# Refining a minibinder for a nucleotidyltransferase domain

The target is a nucleotidyltransferase domain-containing protein from Cyanophyceae.

Target sequence: MKHLQRDSVLTILSQNKADLCDRYGLISLGIFGSVARDEAREDSDMDVIVKLSKPNLFALVHLREELINLLGCEVDIIHESKALRPFFRNIIERDSIWV

Starting binder, the first reference: MSEFKREVYELIAEGDENAQRFKDLLQKFEMAQEAEKNDPKKFREILKEIDKGVDVLELNVLASPNPKTRKVLSKGLAVLQELVAAA

The two are predicted to dock like this:
């Protein structure tokens, strides 16, 4: 199983951000969770937070699938929102790294 | 049109009941988006309704004999589940 390293993930995301912005209207793209803390294990999922200018579920599913392909692992995708539960908001504020 | 969107509409055109139910959940997601800016409580309420629909649909999708139904709709259900868990 491929073990994700924080710096490798950030490099891949940075290299692809412009294309993803063009295709999905991506306003922001970041990581959080164990990979962002550089604490990932072999069974860790990649936690990604995005904000789209015009969010829709089809776009989010397609974007998730592309991120899985780019990173070679399962991706949990969250859309940034004012209504995030305090638990998730605290994690994002504490741990997120934006590209 | 995205590949995922095309696949969902193809299933609907083929008469797949699970794909139609998934489309109904998409409409609820659009309602939630309209509420997000001004009414966070309503946003969460609609997402809880979506979560219940996702639980039922997930069981129906797992029971489907059509592998295209299972493969395509599981992608959408995974995203909906993650969005509800975060809100």
């Amino acid at each position: 199983m491929k073990h994700l390293q924080r710096d490798s993930v950030l490099t891949i995301l940075s290299q692809n951000k412009a294309d993803l912005c063009d295709r999905y209207g991506l306003i922001s793209l970041g990581i959080f969770g164990s990979v962002a803390r550089d604490e990932a294990r072999e069974d860790s999922d990649m936690d990604v937070i995005v904000k789209l200018s015009k969010p829709n579920l089809f776009a989010l599913v397609h974007l998730r699938e592309e991120l899985i392909n780019l990173l070679g692992c399962e991706v949990d995708i969250i859309h940034e929102s004012k209504a995030l539960r305090p638990f998730f908001r605290n994690i994002i504020e504490r741990d997120s790294i934006w590209v | 049109m995205s590949e995922f969107k095309r696949e969902v509409y193809e299933l609907i055109a083929e008469g797949d009941e699970n794909a139609q139910r998934f489309k109904d959940l998409l409409q609820k997601f659009e309602m939630a988006q309209e509420a997000e800016k001004n009414d966070p409580k309503k946003f969460r309420e609609i997402l809880k309704e979506i979560d219940k629909g996702v639980d039922v649909l997930e069981l129906n999708v797992l029971a489907s004999p059509n592998p295209k139904t299972r493969k395509v709709l599981s992608k959408g259900l995974a995203v909906l589940q993650e969005l509800v868990a975060a809100a």

Every structure and outcome here comes from computer prediction, and none has been measured.

## Design 1

What happens with asparagine in place of the binder's Ser2?

Result: Predicted binding is far weaker. Ser2, in a loop, rests against target His62. The variant cannot be placed reliably on the target, so its contacts offer no explanation.

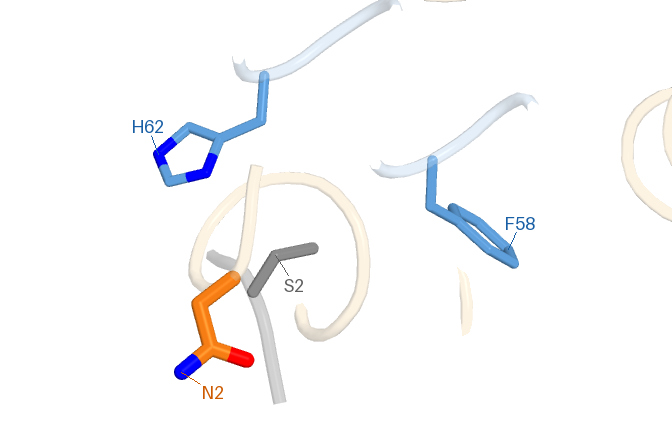
Asparagine (orange) in place of Ser2 (gray), overlaid on the reference pose, with target Phe58 and His62 (blue). The close-ups each come from a single predicted structure, whose polar contacts are dashed; the description keeps to bonds found in a majority of the models.

## Design 2

How does arginine fare in place of Leu26, in the binder's second helix?

Result: It is predicted to be very damaging. Leu26 lies against target Leu57 and Phe58, and no dependable binding mode emerges with arginine. A long, charged side chain may suit this hydrophobic patch poorly.

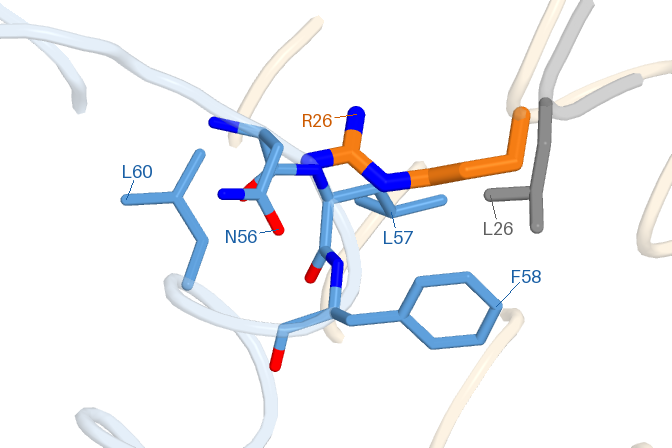
Arginine in place of Leu26, overlaid on the reference pose, with target Leu57 and Phe58.

## Design 3

What about arginine in place of Val79, with glycine in place of Ala87?

Result: This is a large predicted loss, and the binder's placement becomes uncertain. Val79, in the fourth helix, nestles among target Leu57, Val61, Arg64 and Ile77, while the terminal Ala87 backbone hydrogen-bonds to target Arg85. Arginine may crowd the valine's site and repel Arg64, though glycine could contribute.

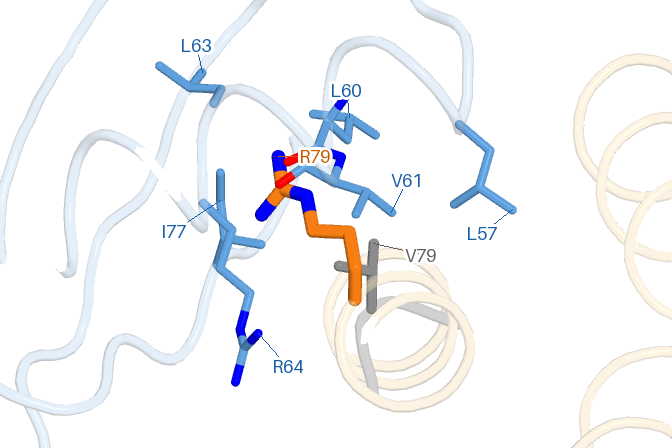
Arginine in place of Val79, overlaid on the reference pose, with target Val61, Arg64 and Ile77.

## Design 4

What follows from methionine in place of Pro40 and asparagine in place of Lys75?

Result: The pair is predicted to destabilize the complex greatly. Pro40 only grazes target Ala83, whereas Lys75 contacts target Glu65. Removing a positive charge beside that acid may matter, but there is no reliable model to check.

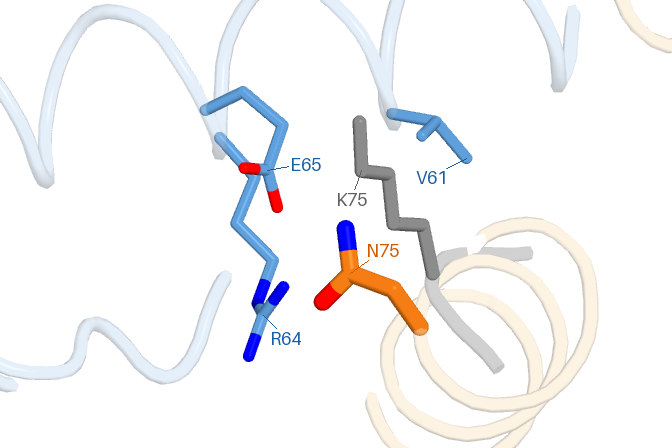
Asparagine in place of Lys75, overlaid on the reference pose, with target Glu65.

## Design 5

How does the binder respond to leucine in place of Lys5 and glutamate in place of Leu83?

Result: Predicted binding is much weaker, with no convincing arrangement of the partners. Lys5 touches target Phe58, and Leu83 touches target His79. Burying an acid where leucine sat could be costly, although neither change is tested alone.

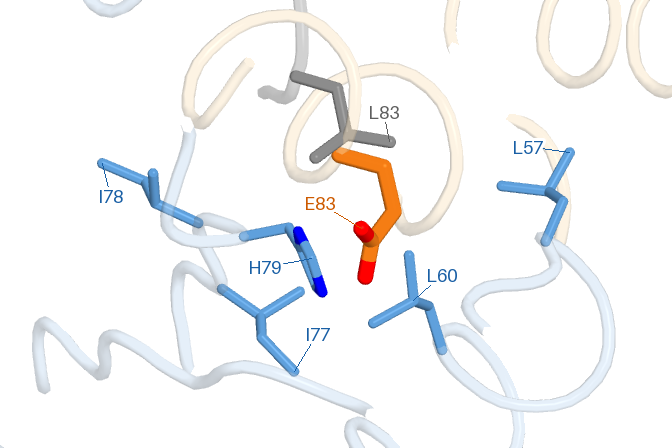
Glutamate in place of Leu83, overlaid on the reference pose, with target Ile78 and His79.

## Design 6

What does lysine do in place of Glu82, in the fourth helix?

Result: It is predicted to stabilize the complex, and this design becomes the reference. Glu82 hydrogen-bonds to the backbone of target Ile77 but puts a negative charge beside target Asp76. Lysine gives up that bond and forms a salt bridge with Asp76. Turning repulsion into attraction probably explains the gain.

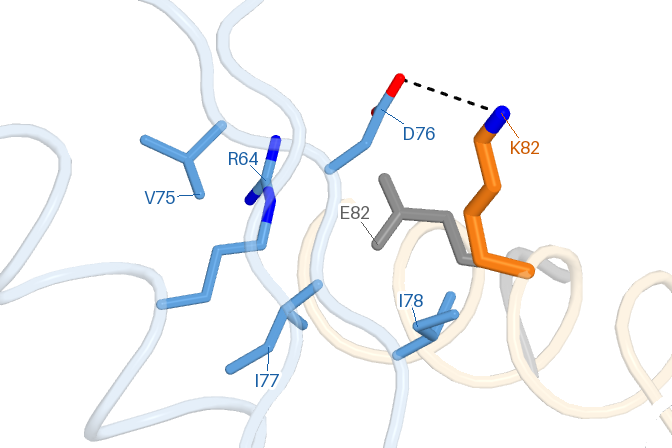
Lysine in place of Glu82, with target Asp76 and Ile77.

## Design 7

What comes of tryptophan in place of Phe29 and glutamine in place of Val84?

Result: The predicted gain is large, and both changes enter the reference. Phe29, in the second helix, has no consistent contact, while the broader tryptophan ring reaches target Pro55, Asn56, Leu57, Leu60 and His79. Either residue at binder position 84 only brushes target Arg85, so tryptophan seems the likelier contributor, though it is not isolated.

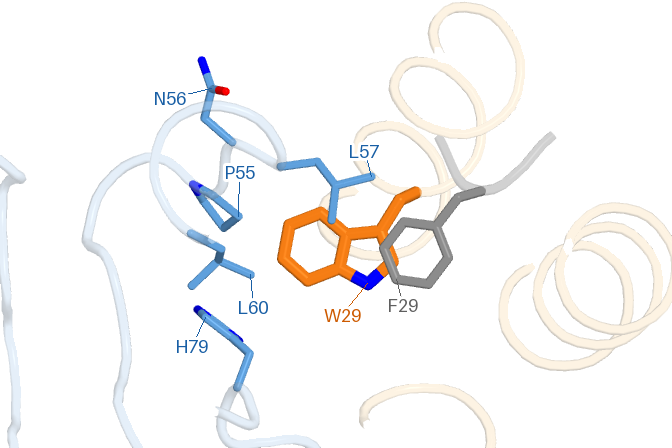
Tryptophan in place of Phe29, with target Pro55, Leu57, Leu60 and His79.

## Design 8

What if the binder has tryptophan in place of Tyr9 and phenylalanine in place of Trp29?

Result: The combination is predicted to be very harmful. Binder position 9 loses its contact with target Phe58, and Phe29 merely skims target Pro55, Asn56 and Leu57. This fits a need for the larger ring at 29, but losing Tyr9 may also count.

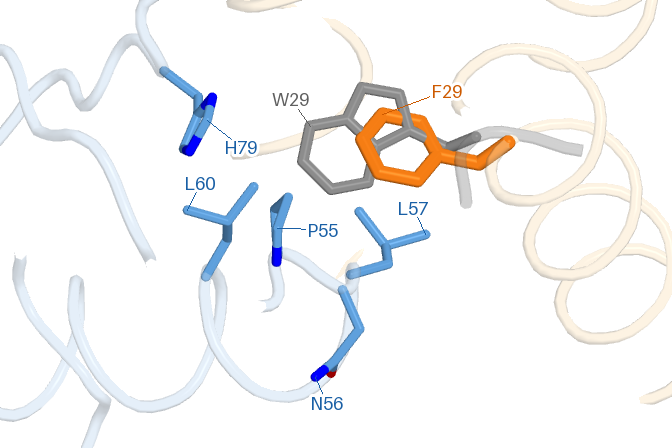
Phenylalanine in place of Trp29, with target Pro55, Asn56 and Leu57.

## Design 9

What is the effect of isoleucine in place of both Leu47 and Leu80?

Result: Predicted binding weakens sharply. Ile80 still meets target Leu57, and Ile47 loses only a faint contact with target Ala83, which hardly explains the drop. Branching near the backbone may disturb the helices, since the salt bridge from Lys82 to target Asp47 also disappears.

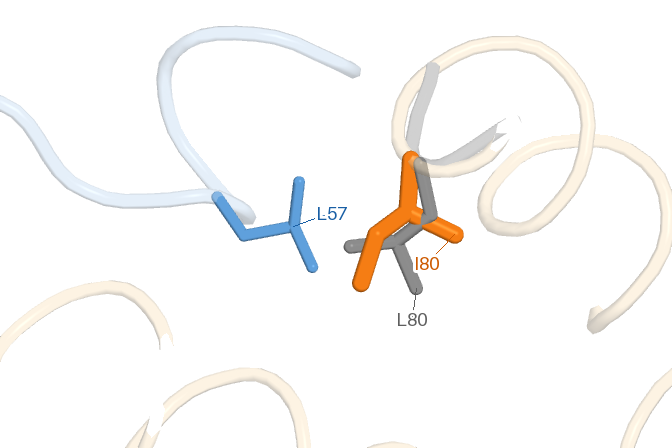
Isoleucine in place of Leu80, with target Leu57.

## Design 10

How does leucine fare in place of Ala86, near the binder's end?

Result: It is a predicted loss. Leucine keeps alanine's backbone hydrogen bond to target Arg85 and its contact with target Phe88, and adds target Ile78 and Leu84. However, Val79 loses touch with target Arg64, so the extra bulk may shift the helix.

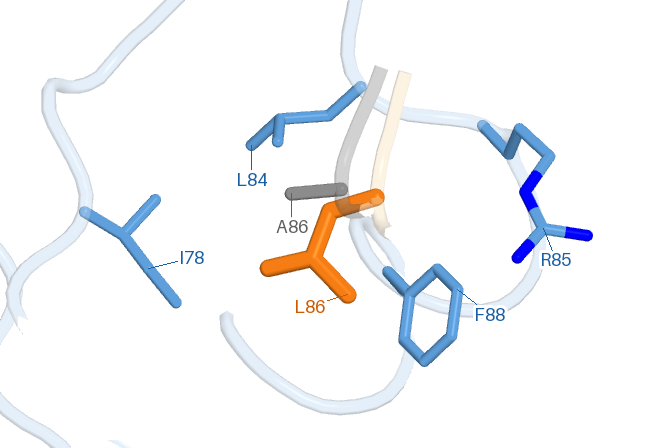
Leucine in place of Ala86, with target Ile78, Leu84 and Phe88.

## Design 11

What about isoleucine in place of Phe4 and leucine in place of Val79?

Result: They are predicted to be highly damaging, leaving no trustworthy model of the complex. Phe4 covers target Phe58 and Val61, and Val79 fits among target Leu60, Val61, Arg64 and Ile77. Both replacements remain hydrophobic, which suggests that shape matters at one or both sites.

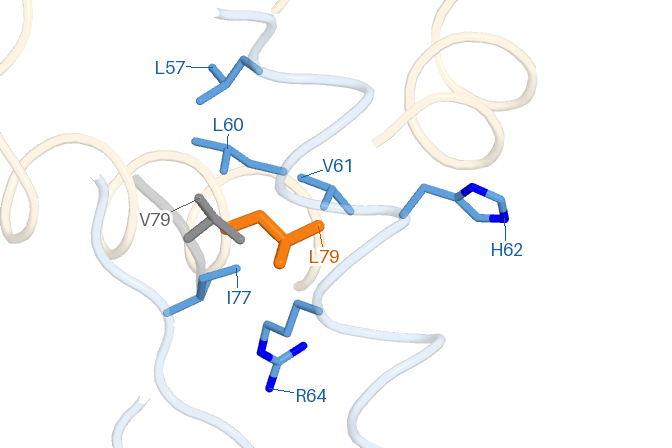
Leucine in place of Val79, overlaid on the reference pose, with target Leu60, Val61 and Ile77.

## Design 12

What happens with tyrosine in place of Lys82 and methionine in place of Ala86?

Result: Predicted binding is weaker. Tyrosine trades salt bridges with target Asp47 and Asp76 for a hydrogen bond to Asp47, while methionine newly reaches target Phe32 and Ile78. The lost charge pairing, the added bulk or both may be responsible.

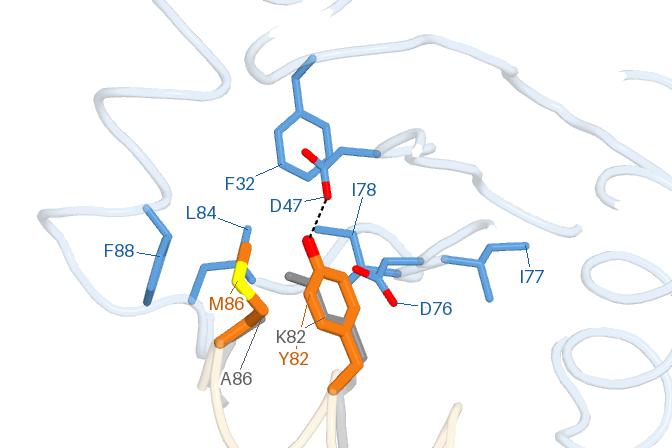
Tyrosine in place of Lys82 and methionine in place of Ala86, with target Asp47, Asp76 and Phe88.

## Design 13

What follows from phenylalanine in place of Val79 and valine in place of Ala86?

Result: The predicted loss is large, and the binder finds no clear seat. The ring may overfill the space between target Val61 and Ile77, and valine, near target Phe88, favors a helix less than alanine does.

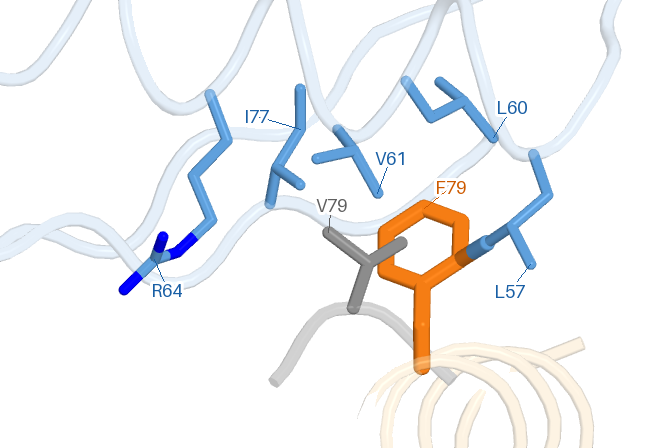
Phenylalanine in place of Val79, with target Val61, Arg64 and Ile77.

## Design 14

How do asparagine in place of Ser2 and glutamine in place of Leu26 act together?

Result: They are predicted to be advantageous, and both join the reference. Asn2 keeps contact with target His62 and hydrogen-bonds to the backbone of target Phe58. Gln26 stays against target Leu57 and Phe58 and bonds to the Leu57 backbone. Neutral amides may satisfy exposed backbone groups around this hydrophobic patch. Asn2 alone is a large predicted loss in design 1, so its effect may depend on context, and neither change earns sole credit.

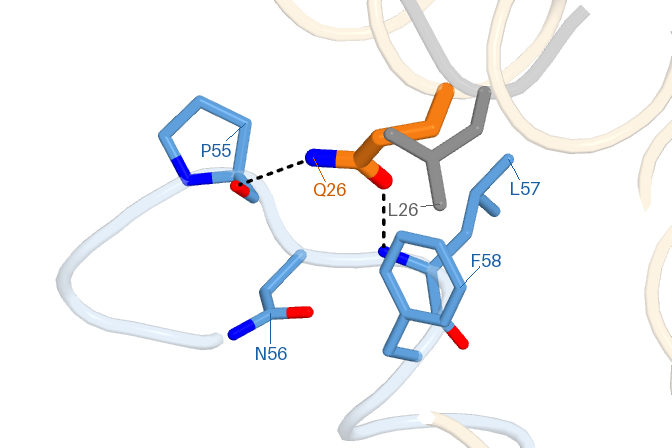
Glutamine in place of Leu26, with target Asn56, Leu57 and Phe58.

## Design 15

What comes of phenylalanine in place of Glu30 and leucine in place of Ala85?

Result: The pair is predicted to be harmless but no better, so the reference stands. Binder position 30 still only grazes target Pro55. Leu85 gains contact with target Phe88 and a backbone hydrogen bond to target Arg85, without evident net benefit.

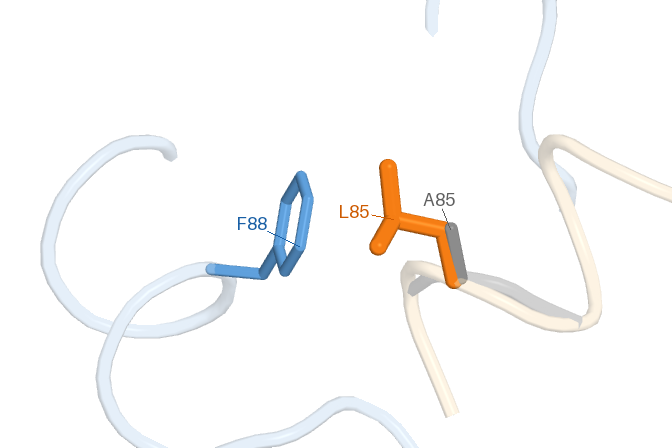
Leucine in place of Ala85, with target Phe88.

## Design 16

What about glycine in place of Val8 and glutamine in place of Lys75?

Result: These changes are predicted to destabilize the complex severely. Gly8 gives up most of valine's contact with target Phe58 and may loosen the first helix. Gln75 still touches target Glu65 but lacks a complementary charge. Either could account for the loss.

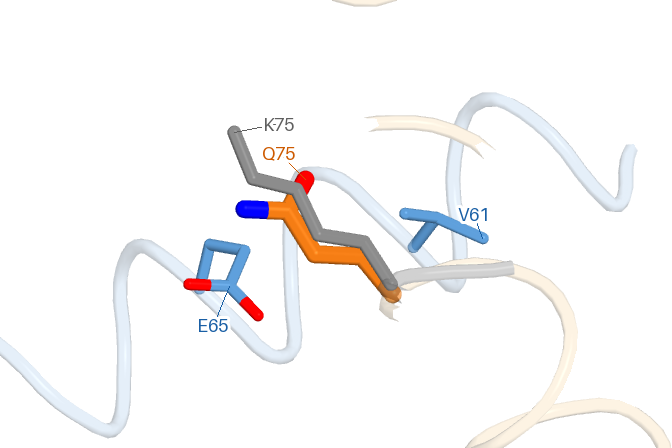
Glutamine in place of Lys75, with target Val61 and Glu65.

## Design 17

What happens with glycine in place of Lys5 and glutamine in place of Leu47?

Result: The pair is predicted to be tolerated, with no clear gain, and is not carried forward. Gly5 largely lets go of target Phe58, and Gln47 loses a marginal contact with target Ala83. Other binder residues may compensate: Lys23 reaches Phe58, and Glu30 takes over Gln26's bond to the backbone of target Leu57.

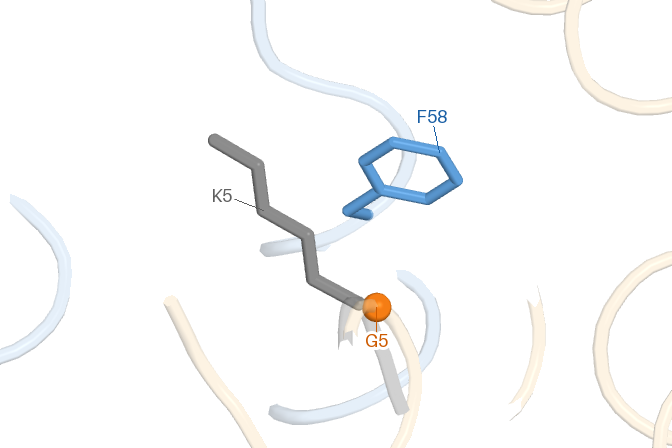
Glycine in place of Lys5, with target Phe58.

## What the target wants

Design 14 is the best overall, a large predicted gain over the start. It carries Asn2, Gln26, Trp29, Lys82 and Gln84.

Final sequence: MNEFKREVYELIAEGDENAQRFKDLQQKWEMAQEAEKNDPKKFREILKEIDKGVDVLELNVLASPNPKTRKVLSKGLAVLQKLQAAA

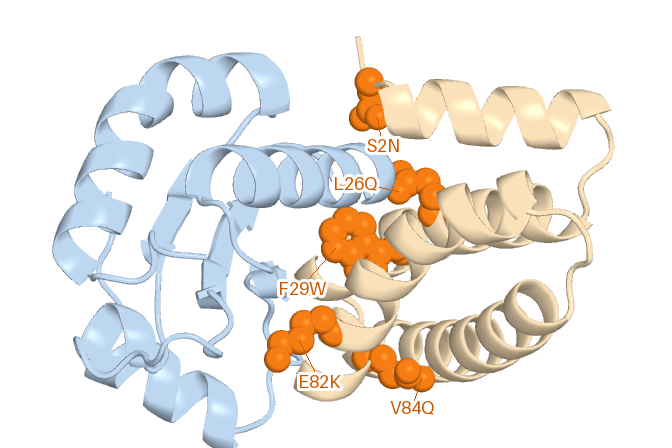
The final complex, with the target pale blue, the binder pale orange and side chains that differ from the start as orange spheres.

The predictions favor covering target Leu57 and Phe58 with hydrophobic binder residues, here Phe4, Val8, Phe22 and Leu80, and placing a broad aromatic ring at position 29. In that setting, they also favor neutral amides at 2 and 26 together, bonded to the target backbone. Along the fourth helix, the preferred set is compact Val79, hydrophobic Leu83, small Ala86, and lysines at 75 and 82 facing target Glu65 and Asp76. The positive charge at 82 has the cleanest support, because that change is tested alone.

The predictions argue against an acid at binder position 82, arginine at 26 and added bulk at 86. Paired changes also cast doubt on larger residues at 79, an acid at 83, glycine at 8 and removing the charge at 75. Extra contacts do not by themselves ensure stronger predicted binding, and matching shape and charge appears to matter more.